# Mutating a helical minibinder against an ArsR family regulator

The target is an ArsR family transcriptional regulator from Lactobacillaceae, possibly a single domain of it: MSDYTTLQKNLSDVSGFLIALGDEKRQAIIIRLLEDVGCAGLQVPQLMAATQLSRPAVSHHLKVLRDAKIVDYRREGTKNFYYLTHVTSEIAKLQAFLTEAQEIMERGTLK

The starting binder has 84 residues: SSEANMLFGVVLGLALIAENMGKISRKEARRIVKKAKKAAEKGDLDTLFDIAKDILKVILPDEEYEPMAEIVEQAREEARRRNQ

The two are predicted to dock like this:
Amino acid sequence: MSDYTTLQKNLSDVSGFLIALGDEKRQAIIIRLLEDVGCAGLQVPQLMAATQLSRPAVSHHLKVLRDAKIVDYRREGTKNFYYLTHVTSEIAKLQAFLTEAQEIMERGTLK
Amino acid sequence: SSEANMLFGVVLGLALIAENMGKISRKEARRIVKKAKKAAEKGDLDTLFDIAKDILKVILPDEEYEPMAEIVEQAREEARRRNQ
């Protein structure tokens, strides 16, 4: 494969995705967003109530999820409504994700 | 448990991928993730591995699924050995 830059970007994207999903507080945010049946989006106070996290903690976790392209928001006036985005899935990214997931499952307890 | 949390993260990632590919609906993803979260809370790694294989079967063609399923089973056996 002669496109080293594209491969490097794909591996970096998958690593960020796995890191974002490894935190229990971020998992709770994602679970709550999955429960948003109408997909209207949720505001920070709703996520604070659902996760028992402070506003700065929720805002921090949302930034991590946005950087990983798992979550985005739309602005209506002064309000931001957060929702799950479409994660780009390609065969190479899926294979890299599965490879890293296998290593995590095999190395779950190092020391 | 640390293993259960890590495996739940993997299952959550697989569910998000499957939903993004249009292979499962948002409602189905929600149901799968809820089941996986309950399993993780109980430390029930076997159920988490089962769910991972179920999602992989939906995502992958049969030729790609079978080798991946073997990898998942090897990981399950490793986890069982660590928890003896």

The site combines a hydrophobic helical surface, including target F17, I30, I31 and L34, a loop around target H86 and V87, and a later helix carrying target I91, L98, Q102 and M105. Binder helices 1 and 2 cover the first surface, helix 1 also reaches the loop and the later helix, and helices 3 and 4 lie against that later helix.

All structures and outcomes here are computed, so statements about binding describe predicted interface quality and are untested by experiment. Each variant is made from, and compared with, the best design so far, called the template.

## 1. F8L

F8L is expected to leave affinity about the same. In helix 1, binder F8 rests against target Q27 and I31. Leucine keeps the Q27 contact but no longer reaches I31, which suggests that a smaller hydrophobic side chain can serve here. With nothing gained, the template keeps F8.

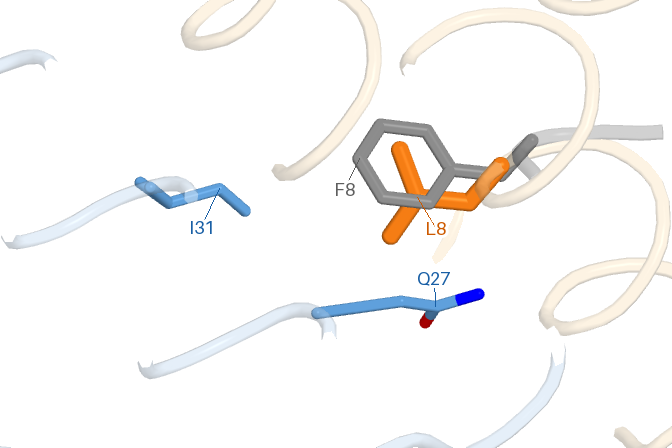
F8L beside target Q27 and I31, with the old side chain in gray, the new one in orange and target residues in blue. In every panel, a dashed line is a polar contact in that particular model; the discussion ignores those that don't recur across predictions.

## 2. F8I

Isoleucine at the same position, F8I, is expected to reduce affinity. Like leucine, it touches target Q27 and misses I31, but now the binder shifts and its L12 loses target I30. Since leucine is tolerated, shape is the likely problem: isoleucine branches right next to the backbone, which can be awkward in a packed helix. F8 stays.

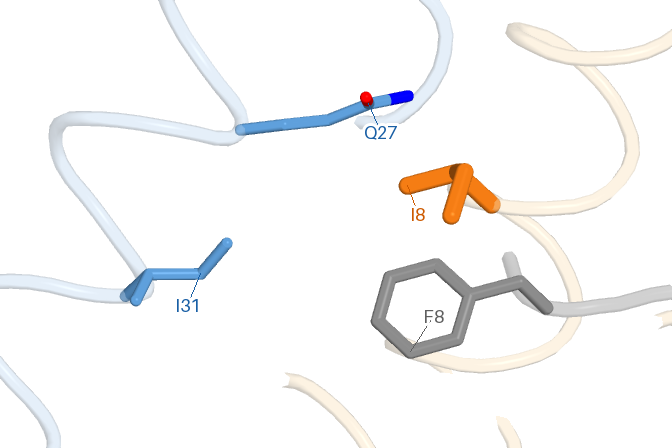
F8I with target Q27 and I31.

## 3. N20S

N20S is expected to enhance affinity and becomes part of the template. Binder N20, in helix 1, lies against target H86 and V87, hydrogen bonding to H86 and to the V87 backbone. Serine keeps that backbone bond and still touches H86, while binder K37 loses target I31. The gain therefore comes with fewer contacts, perhaps because a shorter polar side chain fits against the loop with less strain.

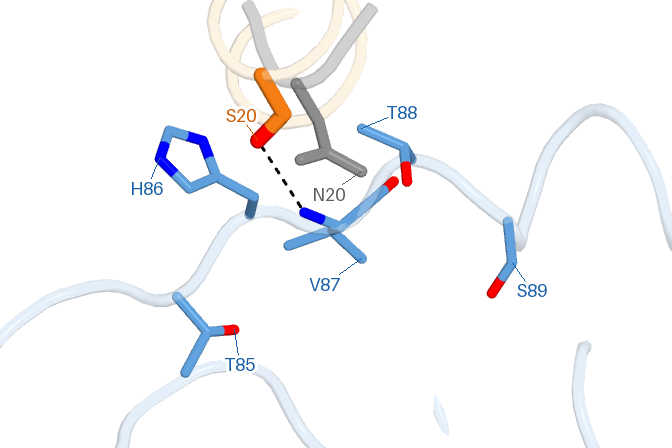
N20S beside the target segment from T85 to S89.

## 4. P67V

Expected affinity hardly moves with P67V. Binder P67, in helix 4, has no stable contact with the target, whereas valine meets target Q102 and M105, and binder L60 picks up target L98. Replacing proline also generally favors a helix. These apparent advantages bring no clear benefit here, so the template is unchanged.

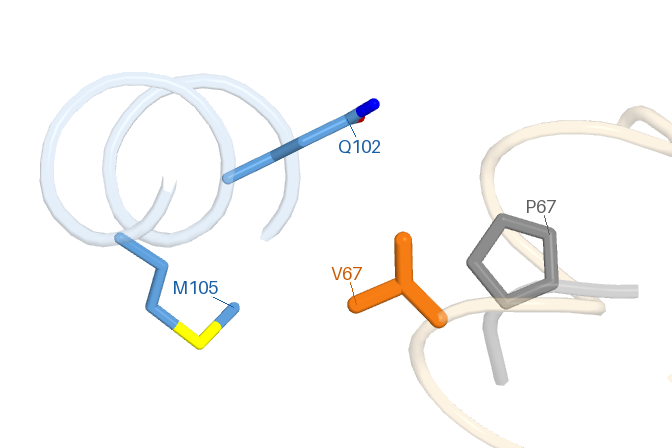
P67V with target Q102 and M105.

## 5. F8Y + L12F + L14I

Together, F8Y + L12F + L14I are expected to reduce affinity sharply. In the template, binder F8 and L12 cover target Q27, I30 and I31, while binder L14 makes no lasting contact. The variant cannot be placed reliably on the target, so its contacts are unknown. Enlarging two neighbors on the binding face may crowd it, but no single mutation can be blamed, and none is kept.

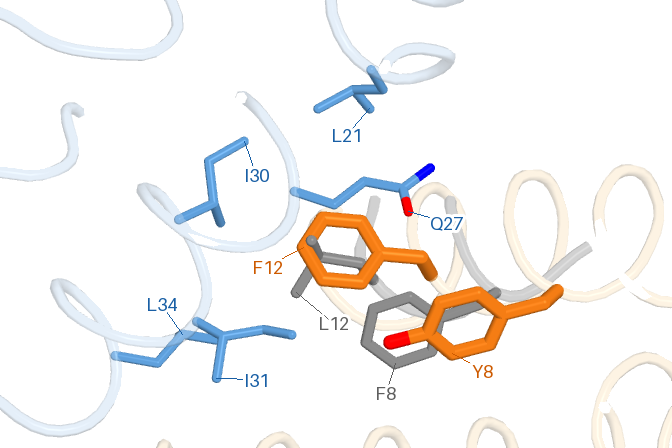
F8Y and L12F with target L21, Q27, I30, I31 and L34.

## 6. L16F

L16F alone is expected to reduce affinity by a wide margin. Binder L16 sits on target I30 and L34. Phenylalanine leaves both for target F17 and T85, and binder R26 gains a hydrogen bond to target H86. The ring probably cannot fit where leucine does, and its new partners seem a poor substitute. The template retains L16.

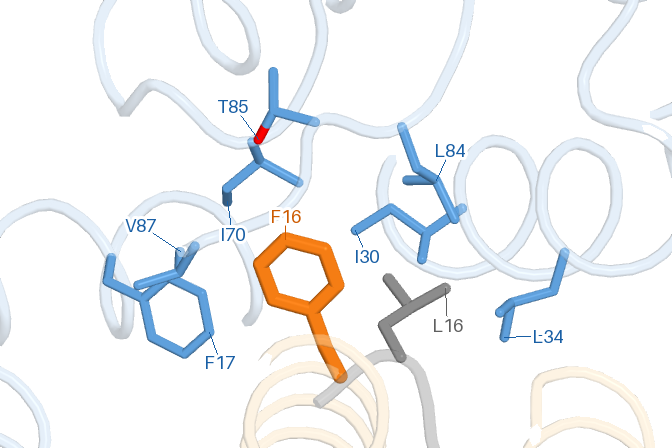
L16F among target residues including F17, I30, L34 and T85.

## 7. M6D + R30L

The pair M6D + R30L is expected to enhance affinity, and both are carried forward. Binder position 6 has no consistent target contact before or after. In helix 2, L30 gives up arginine's hydrogen bond to the backbone of target L34 but still lies against L34 and E35. Nearby, binder R26 gains target V37, and binder K34 forms a salt bridge with target E35.

Leucine may suit this partly hydrophobic patch while leaving the acid available to lysine. That is an inference, and M6D could also contribute.

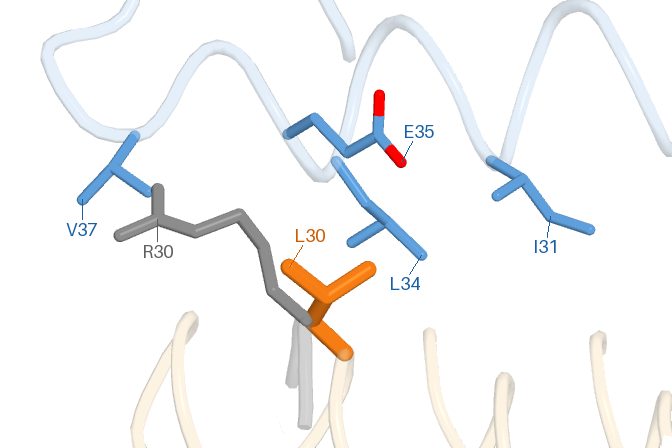
R30L with target I31, L34, E35 and V37.

## 8. K34Y

With K34Y, no real change in affinity is expected. Tyrosine stays against target E35 and replaces lysine's salt bridge with a hydrogen bond. The acid appears to accept a neutral donor about as well as a positive charge. K34 remains in the template.

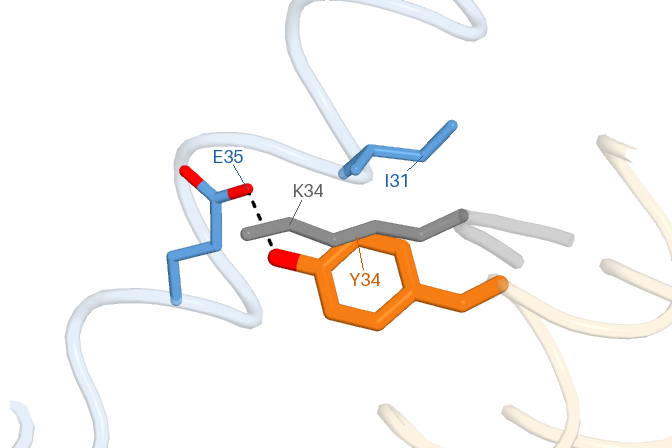
K34Y with target I31 and E35.

## 9. K42Q + P67V + M68A

K42Q + P67V + M68A is expected to enhance affinity, making this variant the template. Binder position 42 has no stable target contact in either form. In helix 4, V67 reaches target Q102, and A68 still touches target L98 despite its smaller size. Helix 1 adjusts too: binder I17 gains target F17 and E90, and binder L16 takes over target L21 from binder L12.

P67V was neutral alone on an earlier template, so the gain probably depends on its companions or the changed background. Less bulk at binder position 68 may let the helices settle differently, though this variant does not isolate that effect.

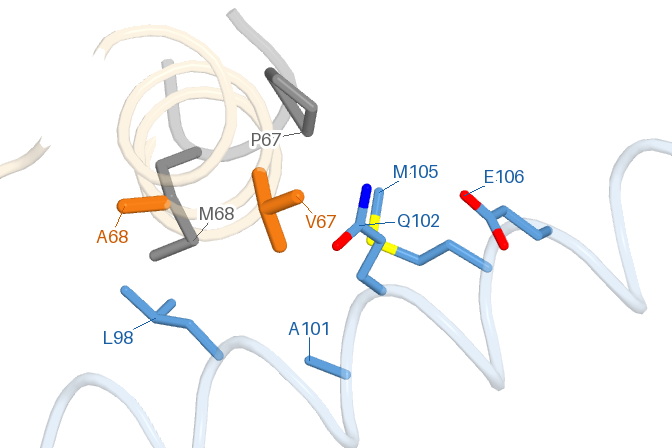
P67V and M68A with target L98, A101, Q102, M105 and E106.

## 10. S20R + R26P + E64Q

Combining S20R + R26P + E64Q is expected to reduce affinity greatly. Binder R26 normally hydrogen bonds to the backbone of target L33 and D36 and lies along target L34 and V37. Proline loses all of this and may also disturb helix 2.

Binder R20 keeps serine's bond to the target V87 backbone and adds bonds to target I70 and T85, while binder Q64, like the glutamate before it, bonds to target Q95. The added bonds do not rescue the variant. R26P is a plausible cause, but the bulk of R20 could also hurt, and all three are dropped.

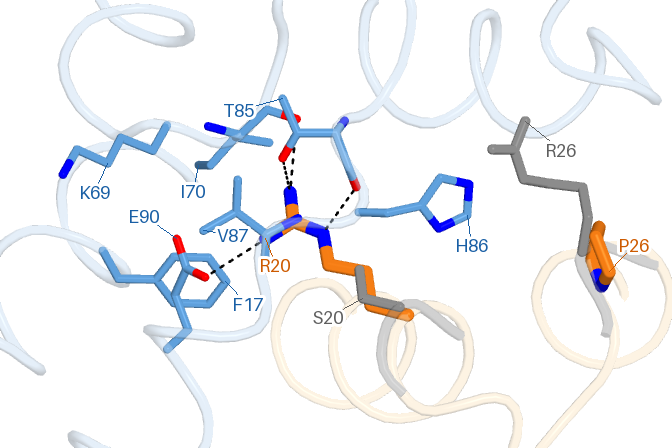
S20R and R26P, with target residues including I70, T85, H86 and V87.

## 11. V33A

V33A is expected to have little effect on affinity. Binder V33, in helix 2, nestles against target I31 and L34, which alanine only grazes. That packing seems dispensable, possibly because binder F8, L16 and L30 cover the same region. The template keeps valine.

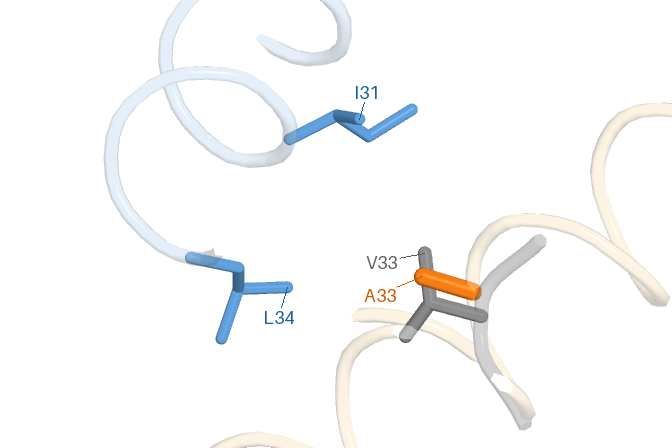
V33A with target I31 and L34.

## 12. S20D + E64Q + A68M

The variant S20D + E64Q + A68M is expected to reduce affinity and is not kept. Binder D20 retains serine's contacts and adds hydrogen bonds to target H86 and the T88 backbone. Binder Q64 stays on target Q95 and also reaches L98 and T99, while M68 touches target L98 as alanine did. Binder L16 trades target L21 for L34 and L84.

The contacts alone do not explain the loss. Partly burying a charge at position 20 or restoring bulk at 68 could each carry a cost.

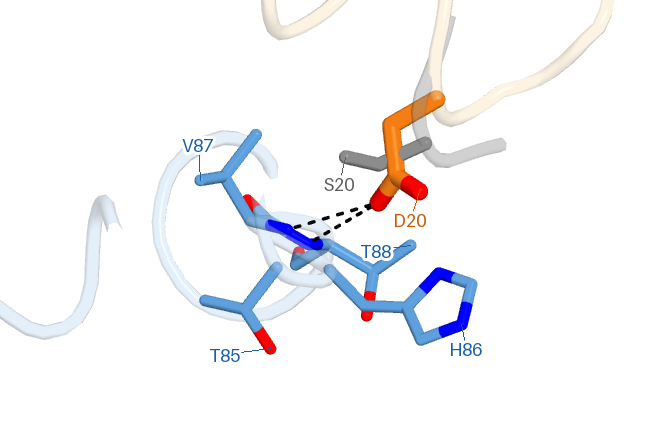
S20D with target T85, H86, V87 and T88.

## 13. R26Y

R26Y is expected to reduce affinity. Tyrosine keeps contact with target L34 and exchanges V37 for C39 and L84, but loses arginine's hydrogen bonds to the backbone of target L33 and D36. Backbone carbonyls exposed at the end of a helix are good partners for a positively charged donor, which is probably why aromatic packing falls short. R26 stays.

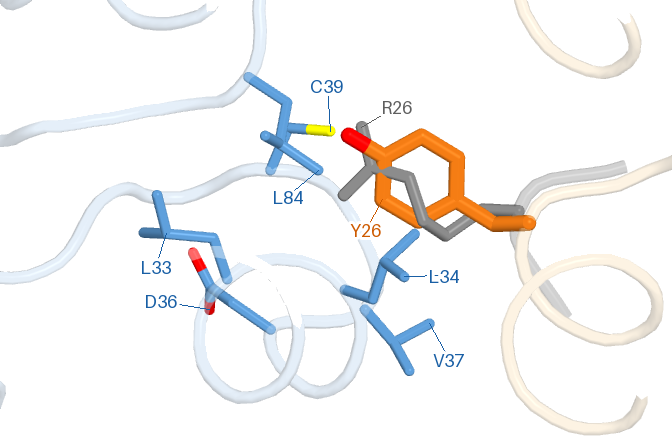
R26Y with target L33, L34, D36, V37, C39 and L84.

## 14. I17F

Placing a ring in helix 1 with I17F is expected to reduce affinity. Binder I17 contacts target F17, E90 and I91, and phenylalanine keeps these while adding V87 and L94. Elsewhere, however, binder L16 loses target L21, binder S20 no longer packs against target V87, and binder I59 loses target I91. The larger residue seems to make room at its neighbors' expense, and the template keeps I17.

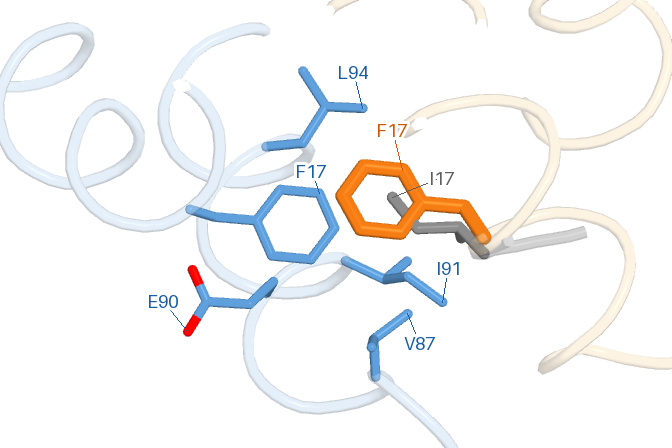
Binder mutation I17F with target F17, V87, E90, I91 and L94.

## 15. N5V

N5V is expected to enhance affinity and joins the template. Near the start of helix 1, binder N5 touches target E24 and hydrogen bonds to target Q27 and the G22 backbone. Valine loses the G22 bond, keeps the E24 contact and bonds to Q27 through its own backbone. Binder L16 also moves from target L21 to L34. A compact nonpolar side chain may be cheaper to bury here than an amide that must shed water.

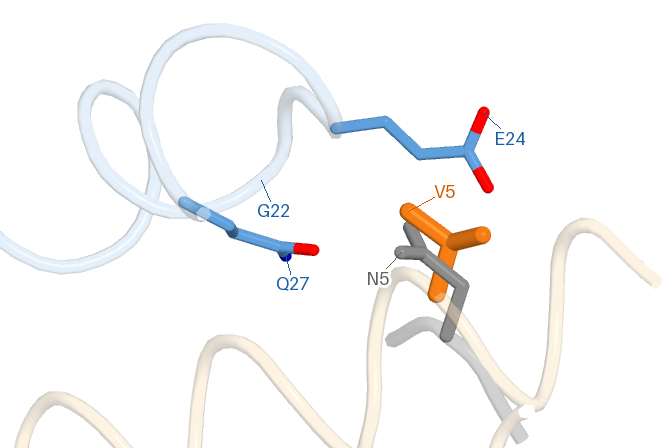
N5V with target G22, E24 and Q27.

## 16. S20F + L60I

S20F + L60I is expected to reduce affinity steeply. Binder F20 lies against target L84, H86 and I91 but loses serine's hydrogen bond to the V87 backbone. In a binder loop, I60 touches target L98 just as leucine did.

Binder E19 gains target H86, but binder I17 and I59 lose target E90 and I91 respectively, and binder E64 loses its bond to target Q95. A bulky F20 may be disrupting the wider fit, although L60I cannot be cleared. Neither is kept.

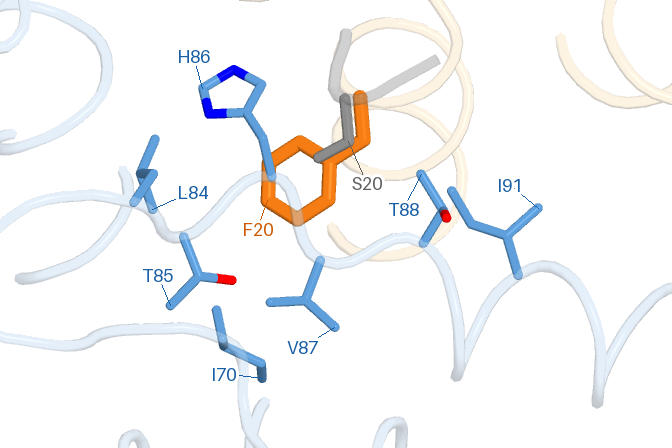
S20F with target residues including L84, H86, V87 and I91.

## 17. L16P + S20T + E64K

The combination L16P + S20T + E64K is expected to reduce affinity severely. Binder P16 loses target I30 and only brushes L34, and proline is likely to distort helix 1. Binder T20 touches target H86 without the bond to V87, while K64 leaves target Q95 for L98.

Binder I17 also loses target F17 and E90, and binder K27 loses target V37, although binder R26 gains a bond to the target L34 backbone. With several regions disturbed at once, the blame cannot be divided. The template stands.

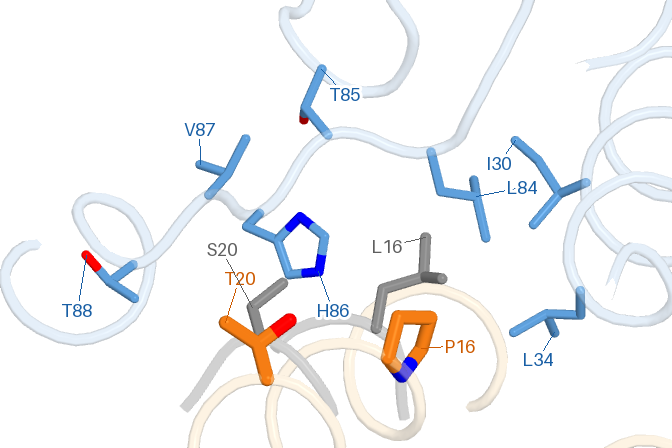
L16P and S20T with target I30, L34 and the segment from L84 to T88.

## 18. V67E

V67E is expected to reduce affinity. In the template, binder V67 rests on target Q102 and M105, whereas glutamate finds no stable partner. Binder I17, I59 and L60 also lose target E90, I91 and L98, respectively. Proline made no stable contact here either, yet matched valine in variant 4, so the penalty may reflect the charge or the newer background as well as lost packing. V67 is retained.

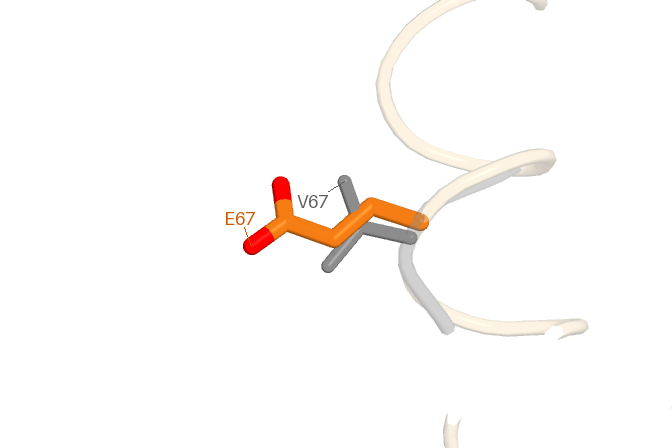
V67E, with the old binder laid onto the new pose and no target residue close enough to be drawn.

## 19. I17V + S20N

Though chemically modest, I17V + S20N is expected to reduce affinity strongly. Binder V17 keeps target I91 but loses target F17 and E90. Binder N20 hydrogen bonds to target H86, giving up serine's packing and its bond to the V87 backbone. Variant 3 already favored serine over asparagine, and shortening the neighboring isoleucine may compound the loss. Neither mutation is kept.

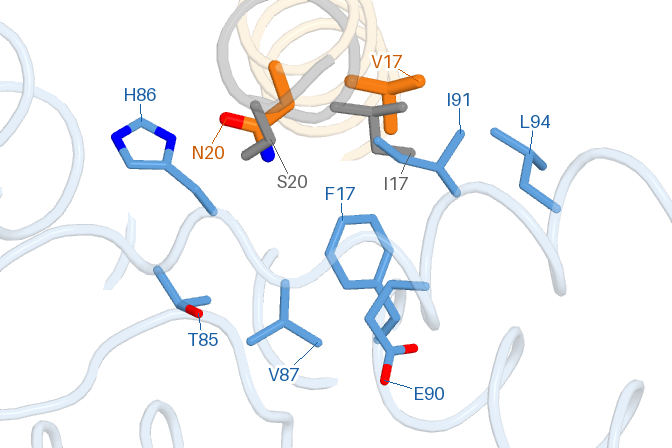
I17V and S20N with target residues including F17, H86, V87, E90 and I91.

## The final design and what the target wants

The best design is variant 15, which carries N5V + M6D + N20S + R30L + K42Q + P67V + M68A. Its interface is predicted with confidence, and together these mutations are expected to enhance affinity greatly over the start.

Final sequence: SSEAVDLFGVVLGLALIAESMGKISRKEALRIVKKAKKAAEQGDLDTLFDIAKDILKVILPDEEYEVAAEIVEQAREEARRRNQ

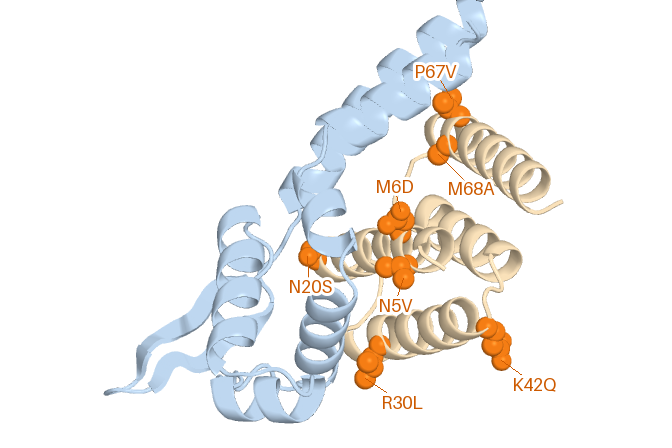
The whole final complex, with the target in pale blue, the binder in pale orange and side chains that differ from the start as orange spheres.

The predictions favor a binder helix 1 with closely fitted hydrophobic side chains: L16 against target I30 and L34, and I17 against target F17, E90 and I91. Phenylalanine is disfavored at both. Binder position 8 accepts phenylalanine or leucine better than isoleucine, and position 5 prefers valine to asparagine.

At the target's loop, they favor a small polar binder residue, S20, bonded to the V87 backbone. Every variant replacing it fares worse, though always alongside other mutations. In helix 2, they favor R26 as a donor to the backbone of target L33 and D36. Binder L30, adopted together with D6, covers target L34 and E35, while binder positions 33 and 34 tolerate alanine and tyrosine, respectively.

Against target L98, Q102 and M105, the favored binder has compact nonpolar V67 and A68, whose benefit appears only as part of a combination. The predictions argue against glutamate at binder position 67, extra bulk along the binding face of helix 1 and, less certainly, proline at binder positions 16 and 26. Across this site, they reward side chains that fit while preserving their neighbors' contacts more than those that simply touch more of the target.